Side-chain substitutions in a minibinder against a ParE-like toxin

An exposed β-sheet poses a mixed chemical problem: hydrophobic side chains lie beside polar and charged ones, and a binder must cover the former without stranding the latter away from water. The target here, a bacterial ParE-like toxin domain-containing protein of a type II toxin-antitoxin system, presents such a surface, bordered by loops and part of a helix. None of these binders has been made or assayed, so all structures and binding effects are computed predictions.

Target sequence: MTKITNILQTPTFKKAVKKLHKNQKTDLDNAIRALMEDPHLGEQKKGDLFFLRVHKFKMVKQLTLLGYSYEDGTVTLELIALGSHENFYRDMKKIY

Starting minibinder, 87 residues: SVLRSEDIERPSGVKVNILQEPLEAAPPPSRTKHPVEDLEGRPVWVEVINFRARGYGYYIAANWPATPAAEREAKALIRRLIREARQ

A model of the two together, with the target as the first chain:
Amino acid sequence: MTKITNILQTPTFKKAVKKLHKNQKTDLDNAIRALMEDPHLGEQKKGDLFFLRVHKFKMVKQLTLLGYSYEDGTVTLELIALGSHENFYRDMKKIY
Amino acid sequence: SVLRSEDIERPSGVKVNILQEPLEAAPPPSRTKHPVEDLEGRPVWVEVINFRARGYGYYIAANWPATPAAEREAKALIRRLIREARQ
Repeated sequence: MTKITNILQTPTFKKAVKKLHKNQKTDLDNAIRALMEDPHLGEQKKGDLFFLRVHKFKMVKQLTLLGYSYEDGTVTLELIALGSHENFYRDMKKIY
Repeated sequence: SVLRSEDIERPSGVKVNILQEPLEAAPPPSRTKHPVEDLEGRPVWVEVINFRARGYGYYIAANWPATPAAEREAKALIRRLIREARQ
């Protein structure tokens, strides 16, 4: 049973959100709410990125990747990155 | 494959989760600390610790507001949890 009571964001995520328009932020908020209800929605990555989960959603009709970390049995969701498929993995490679 | 878990939340804002896992499922030992923010933009520290004790793997995920009082409390709590796992 998972209850998310704490949401954190990295500087990378914060910078990406700062670029969004109001309608994009609404779609993002809905995606985050879905993760709070089921943090296993995103695909868990393997190898060096085993901490990372990626949730795909539509942000104003554009397919968007939301990167986050979540450890099963805990209460904290850490929002790591946001972007298109190409930009998302390029940016993750620079950080990790 | 989590065998046991405990969630601790203090009025100061310190939050600590500890998970016990079978040794074969445990990642290598590590200890990292990094800064993040809550959704209101307030600074928060995150610390993640993987360690092994008594034939088990343990995972501690902690976060606390970046204030001296919360840091002292988080540090003490983490130390206690590690000590208890080793007994």

In the starting model, the binder's third strand runs along target L8, Q9 and T10, with a backbone hydrogen bond between binder E37 and target Q9. Its fourth and fifth strands also reach target L8, while its second meets target N6, E71 and T74. Each mutant carries a substitution in the binder and is built on and compared with the incumbent, the best design up to that point.

1. L19N replaces a second-strand leucine that rests against target E71. The mutant is predicted to bind far better than the start and becomes the incumbent. The asparagine only grazes E71, and binder K15 gains contact with target V75. A small polar amide may suit this acidic loop better than a hydrophobic side chain does, although the contacts alone do not explain so large an effect.

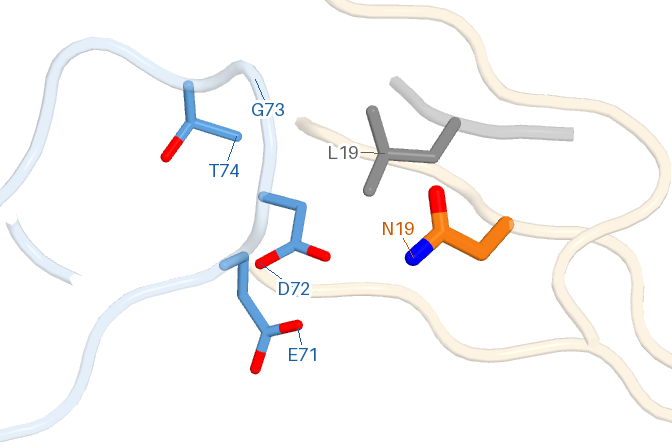
L19N beside target E71, D72, G73 and T74, with the old side chain in gray, the new one in orange and target residues in blue. Throughout, dashed lines are the polar contacts of just the one model drawn; a bond that most other predictions lack is treated as absent in the text.

2. V36I enlarges a third-strand valine that sits against target L8, Q9 and T10. The result is a large predicted loss, and valine stays. Isoleucine keeps those contacts and reaches target E78, but binder E37 no longer lies against target K14. New hydrogen bonds from binder N17 and N19 to the target backbone do not compensate. The site seems too tight for even one more carbon.

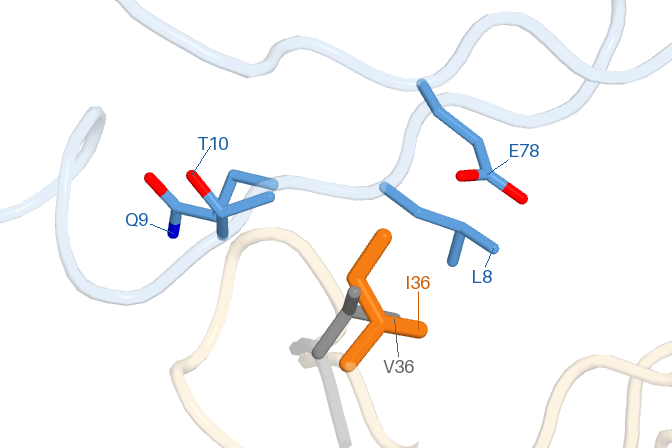
V36I with target L8, Q9, T10 and E78.

3. Y59F removes the hydroxyl from a fifth-strand tyrosine that, in this incumbent, both leans on target E71 and hydrogen-bonds to it. This mutant is predicted to bind worse and is set aside. Phenylalanine still touches E71 but cannot form the bond. The likely cost is keeping a bulky ring beside a carboxylate with no polar group to offer it.

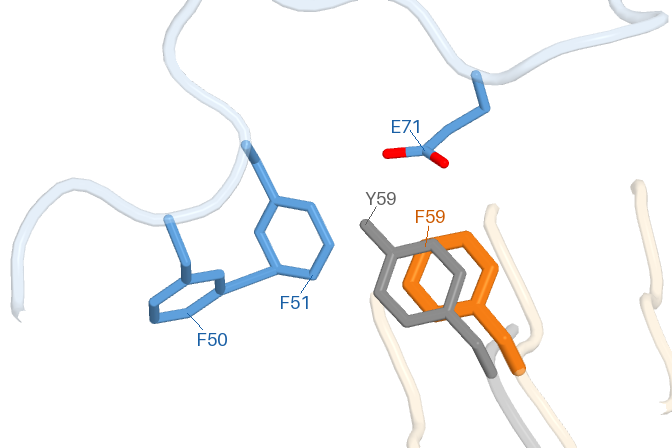
Y59F near target F50, F51 and E71.

4. V36M puts a longer, flexible side chain where valine meets target L8, Q9 and T10. Predicted binding is far worse, so the incumbent stands. Methionine retains these neighbors and extends to target E78, while binder H34 loses its hydrogen bond to E78 and binder E37 loses its packing against target K14. Flexibility apparently does not make up for excess volume.

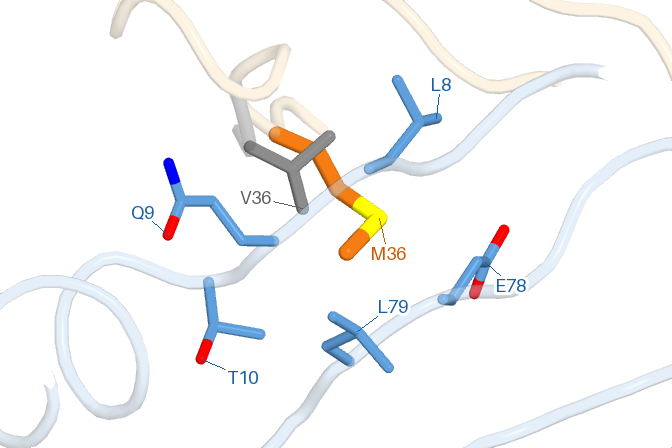
V36M among target L8, Q9, T10, E78 and L79.

5. N63L changes a fifth-strand asparagine that hydrogen-bonds to target N6 and T76 and touches L8. A large predicted loss follows, and the substitution is dropped. The modelled complex is too uncertain for its contacts to be read. Leucine is similar in size but has no polar side-chain atoms, so the missing hydrogen bonds are a plausible cause.

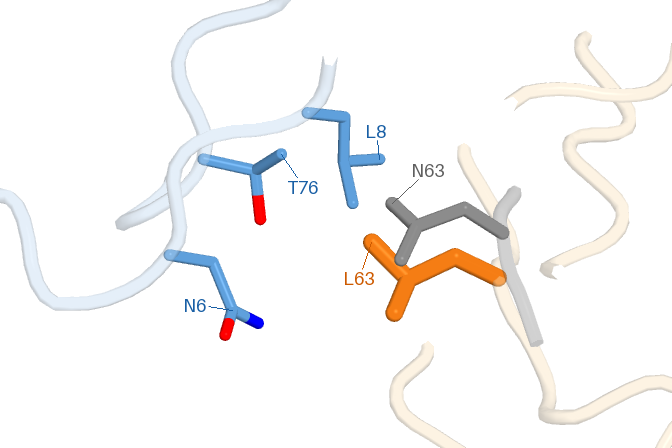
N63L with target N6, L8 and T76.

6. K15W exchanges a second-strand lysine, lying against target N6 and V75, for tryptophan. The mutant is predicted to bind far worse and is not kept. The binder cannot be placed reliably on the target, which leaves the reason tentative: a broad, rigid indole may not fit where a slender lysine does.

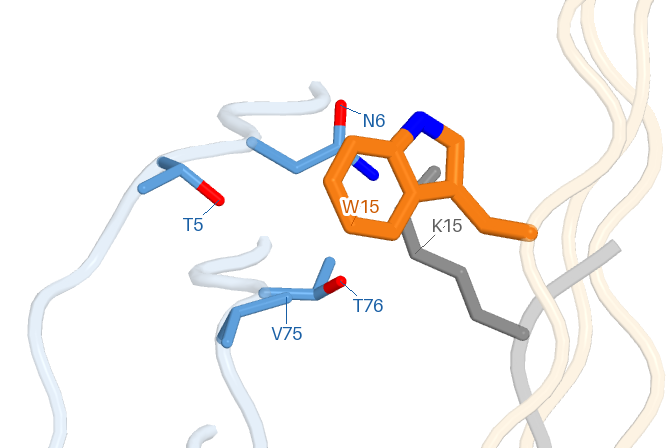
K15W beside target T5, N6, V75 and T76.

7. N63S shortens the asparagine that links target N6 and T76 and contacts L8. This brings a predicted loss, and asparagine remains. Serine keeps the hydrogen bond to N6 but gives up T76 and L8, and contacts shift elsewhere, with binder V36 leaving target T10. Alongside the larger predicted loss for leucine, this suggests that both polarity and the reach of the amide matter.

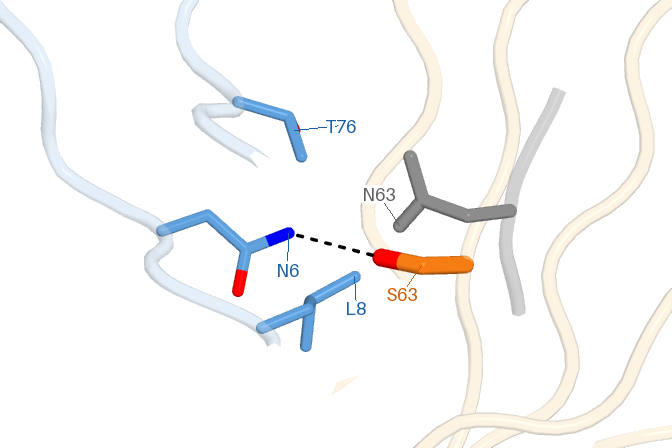
N63S with target N6, L8 and T76.

8. V36R introduces a positive charge at the valine facing target L8, Q9 and T10. The predicted loss is large, and the incumbent holds. Arginine forms a salt bridge with target E78, but it loses Q9, and the hydrogen bond from binder H34 to E78 disappears. A charge pair seemingly cannot repay the disruption of a snug site.

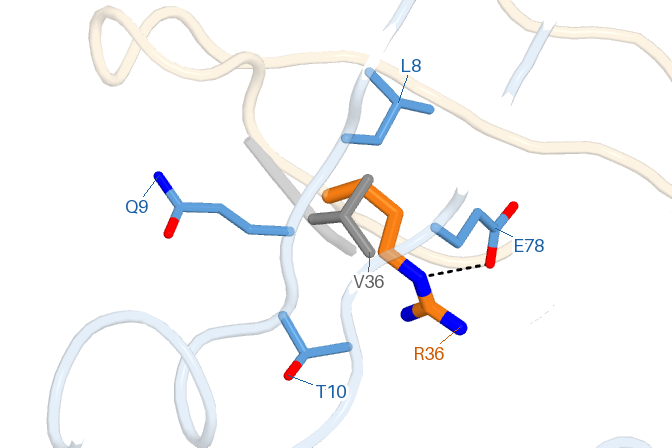
V36R near target L8, Q9, T10 and E78.

9. V36H substitutes an imidazole side chain for the same valine, next to target L8, Q9 and T10. It is predicted to bind far worse and is discarded. No dependable binding geometry emerges. Isoleucine, methionine, arginine and histidine differ in chemistry but are all larger than valine, making limited room the simplest shared explanation.

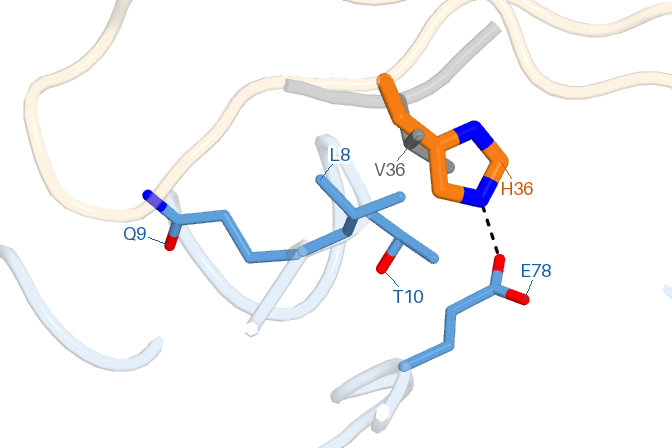
V36H alongside target L8, Q9, T10 and E78.

10. K15I places a branched hydrocarbon where lysine contacts target N6 and V75. The outcome is a predicted gain, and the incumbent becomes K15I/L19N. Isoleucine preserves these contacts, while binder N17 and N19 form hydrogen bonds to the backbone of target G73 and D72, respectively. It probably supplies the packing with less flexibility than lysine and less bulk than tryptophan. The same new bonds appear with V36I, so they alone do not ensure a predicted gain.

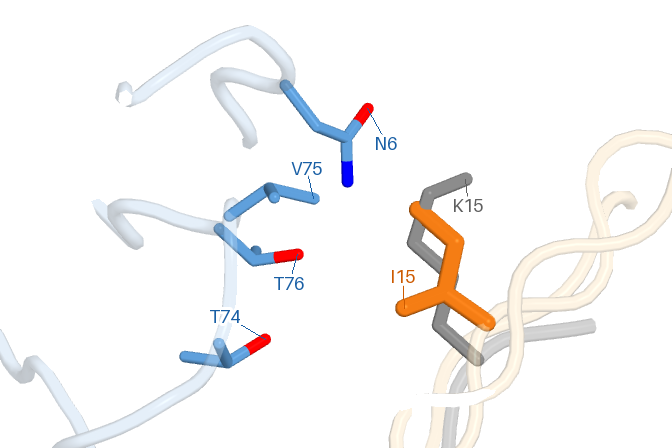
K15I with target N6, T74, V75 and T76.

11. V48R lengthens a fourth-strand valine that has no consistent contact with the target. The mutant is predicted to bind better, making K15I/L19N/V48R the incumbent. Arginine lies against target F51, hydrogen-bonds to S69 and forms a salt bridge with E78. Binder V46 now touches target E78, and binder N50 and Y59 meet target F50, although the backbone bonds gained with K15I and the contact of binder I15 with target V75 are lost. Arginine seems well matched to this aromatic and acidic patch, and from here it reaches E78 without displacing binder H34.

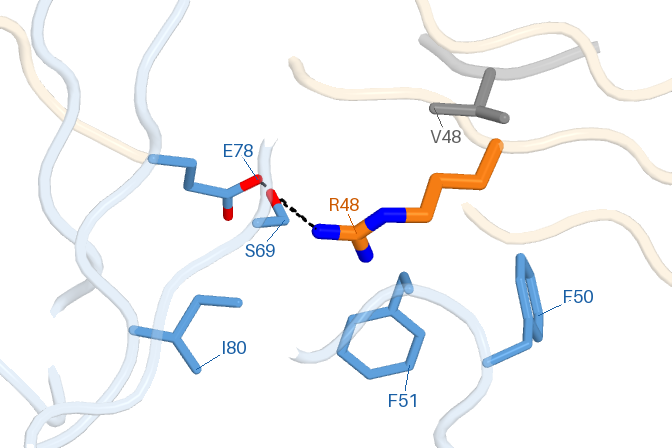
V48R among target F50, F51, S69, E78 and I80.

12. V44I adds a carbon to a fourth-strand valine touching target L8. Predicted binding is about the same, and the substitution is not carried forward. Isoleucine contacts L8 and nothing new. This position appears to have spare room that position 36 lacks, with no evident reward for filling it.

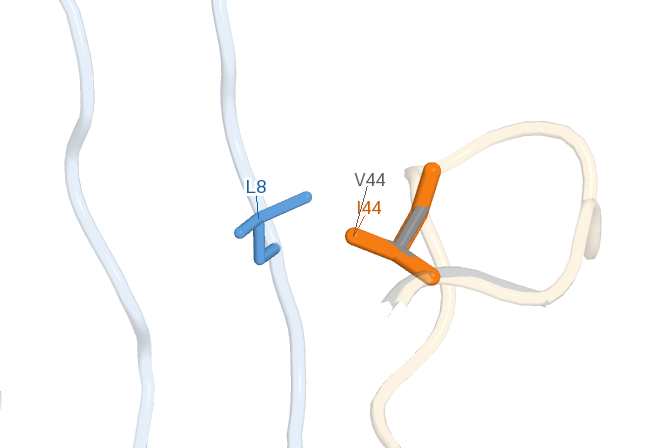
V44I beside target L8.

13. Y59T removes the ring that now rests on target F50 and E71. The prediction is essentially unchanged, so tyrosine stays. Threonine only brushes E71, and binder R48 loses its bond to target S69, but binder V2 and S5 engage target D72 and binder D7 hydrogen-bonds to target T74. These shifts may balance out. Unlike Y59F, this substitution leaves a polar side chain, and it starts from an incumbent already lacking the tyrosine's hydrogen bond to E71.

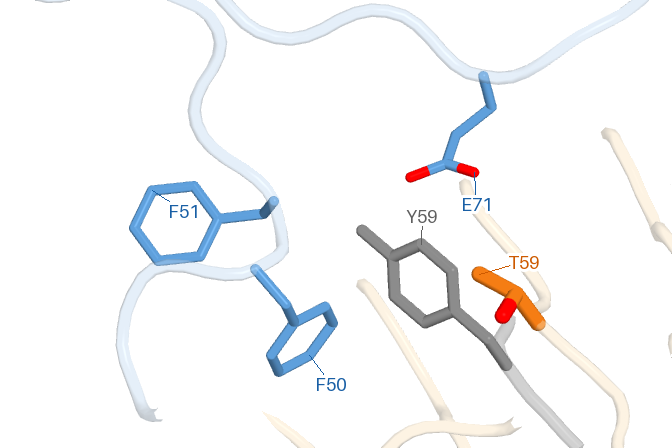
Y59T with target F50, F51 and E71.

14. L39Y alters a loop leucine that lies against target I7. There is no clear predicted gain or loss, and leucine is retained. Tyrosine keeps the contact and adds a hydrogen bond between its backbone and that of I7. Such a bond may do little more than replace one made with water.

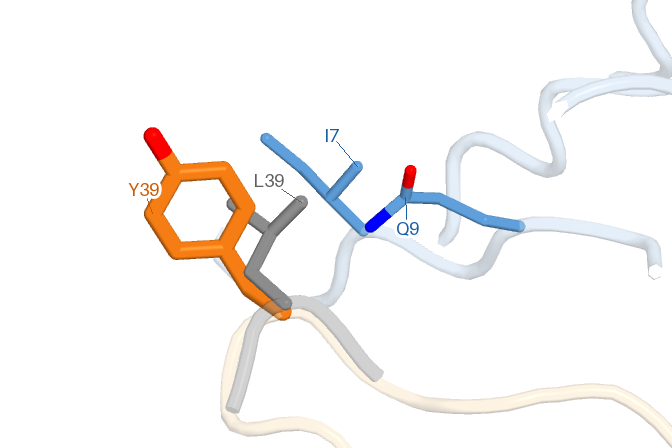
L39Y near target I7 and Q9.

15. Y59S puts serine in place of the tyrosine contacting target F50 and E71. The mutant is predicted to bind about as well as the incumbent, which stays. Serine scarcely reaches E71, and binder V2, S5 and D7 make the same new contacts as with threonine. The ring looks dispensable in this background when a small polar residue takes its place.

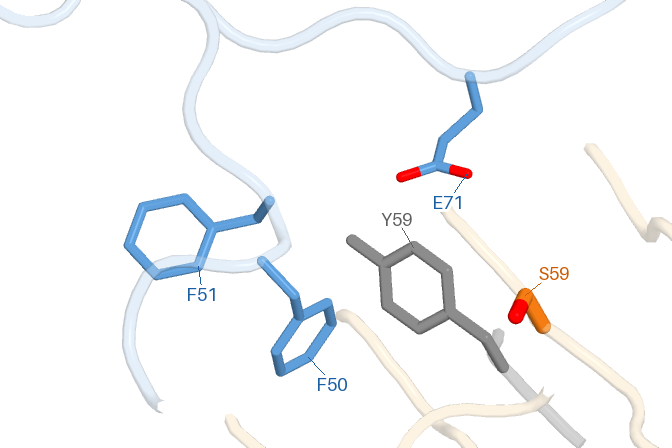
Y59S beside target F50, F51 and E71.

16. V46A trims a fourth-strand valine that touches target E78. Little changes in predicted binding, and valine is kept. Alanine makes only marginal contact with E78, and binder R48 loses its bond to target S69, while binder S5, D7 and I15 pick up target D72, T74 and V75, respectively. Either the valine contributes little or these contacts offset its removal.

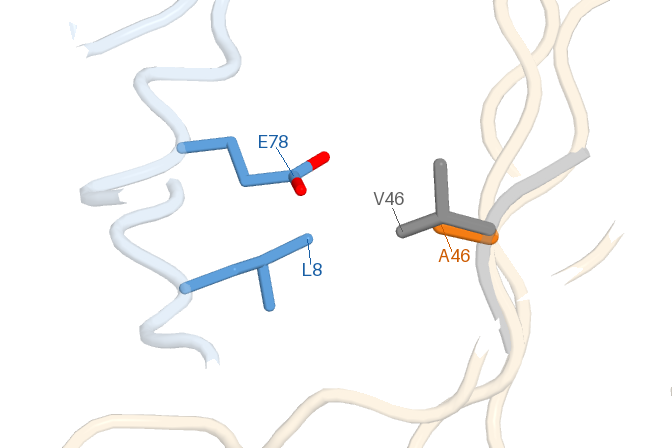
V46A with target L8 and E78.

17. R48H replaces the arginine that engages target F51, S69 and E78. The mutant is predicted to bind worse, so arginine stays. Histidine just skims F51 and E78, with neither the hydrogen bond to S69 nor the salt bridge. Shorter and mostly uncharged, it probably cannot span the patch, and new bonds from binder D7 and N17 to target T74 and D72 do not make up the difference.

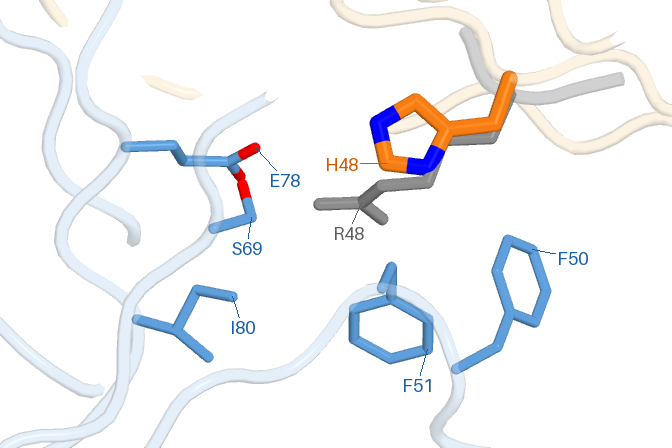
R48H among target F50, F51, S69, E78 and I80.

18. R48D reverses the charge of the arginine that contacts target F51 and S69 and pairs with E78. A large predicted loss leaves the incumbent in place. Aspartate makes no lasting contact with the target, binder P27 and N50 lose target F50, and binder V46 loses target E78, although the second-strand contacts given up with V48R return. Repulsion from E78 probably pushes this part of the sheet away, which would explain why aspartate fares worse than histidine.

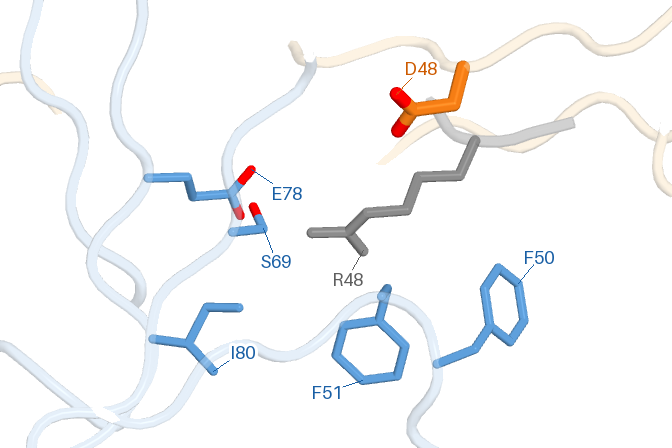
R48D with target F50, F51, S69, E78 and I80.

19. E37Y changes the third-strand glutamate whose backbone pairs with target Q9 and whose side chain lies along target K14 in a salt bridge. Predicted binding stays roughly level, and the incumbent is unchanged. Tyrosine keeps the backbone bond and rests against target P11 and K14. The added ring contact plausibly compensates for the lost charge pair.

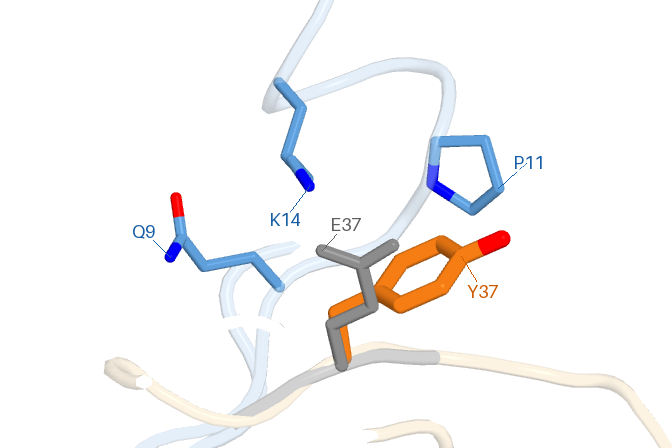
E37Y near target Q9, P11 and K14.

The best design overall is K15I/L19N/V48R, which is predicted to bind far better than the start and has a confidently modelled interface.

Final sequence: SVLRSEDIERPSGVIVNINQEPLEAAPPPSRTKHPVEDLEGRPVWVERINFRARGYGYYIAANWPATPAAEREAKALIRRLIREARQ

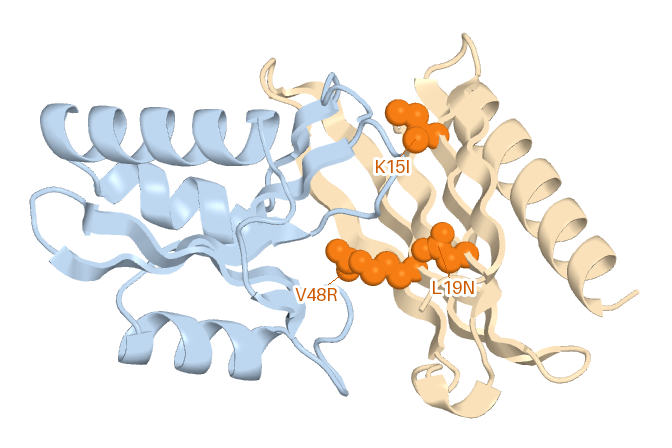
The whole final complex, with the target in pale blue, the binder in pale orange and the side chains of K15I/L19N/V48R as orange spheres.

The predictions favor a close fit along the target segment from N6 to T10. Binder position 36 needs a compact side chain, valine being preferred to every larger residue tried. Position 63 favors asparagine, whose amide links target N6 and T76. At position 48, the preference is for a long, positive arginine that reaches target F51, S69 and E78 while binder H34 keeps its own bond to E78. On the binder's second strand, the models favor isoleucine at 15 against target N6 and polar asparagine at 19 beside the target's acidic loop.

Binder positions 37, 39, 44 and 46 each tolerate the one substitution tried, and position 59 accepts small hydroxyl-bearing residues in the final background. The predictions argue against extra bulk at 36, tryptophan at 15, leucine at 19, a hydrophobic or shortened side chain at 63, and phenylalanine at 59 where tyrosine bonds to target E71. At 48, they disfavor shorter side chains, above all an acidic one facing target E78.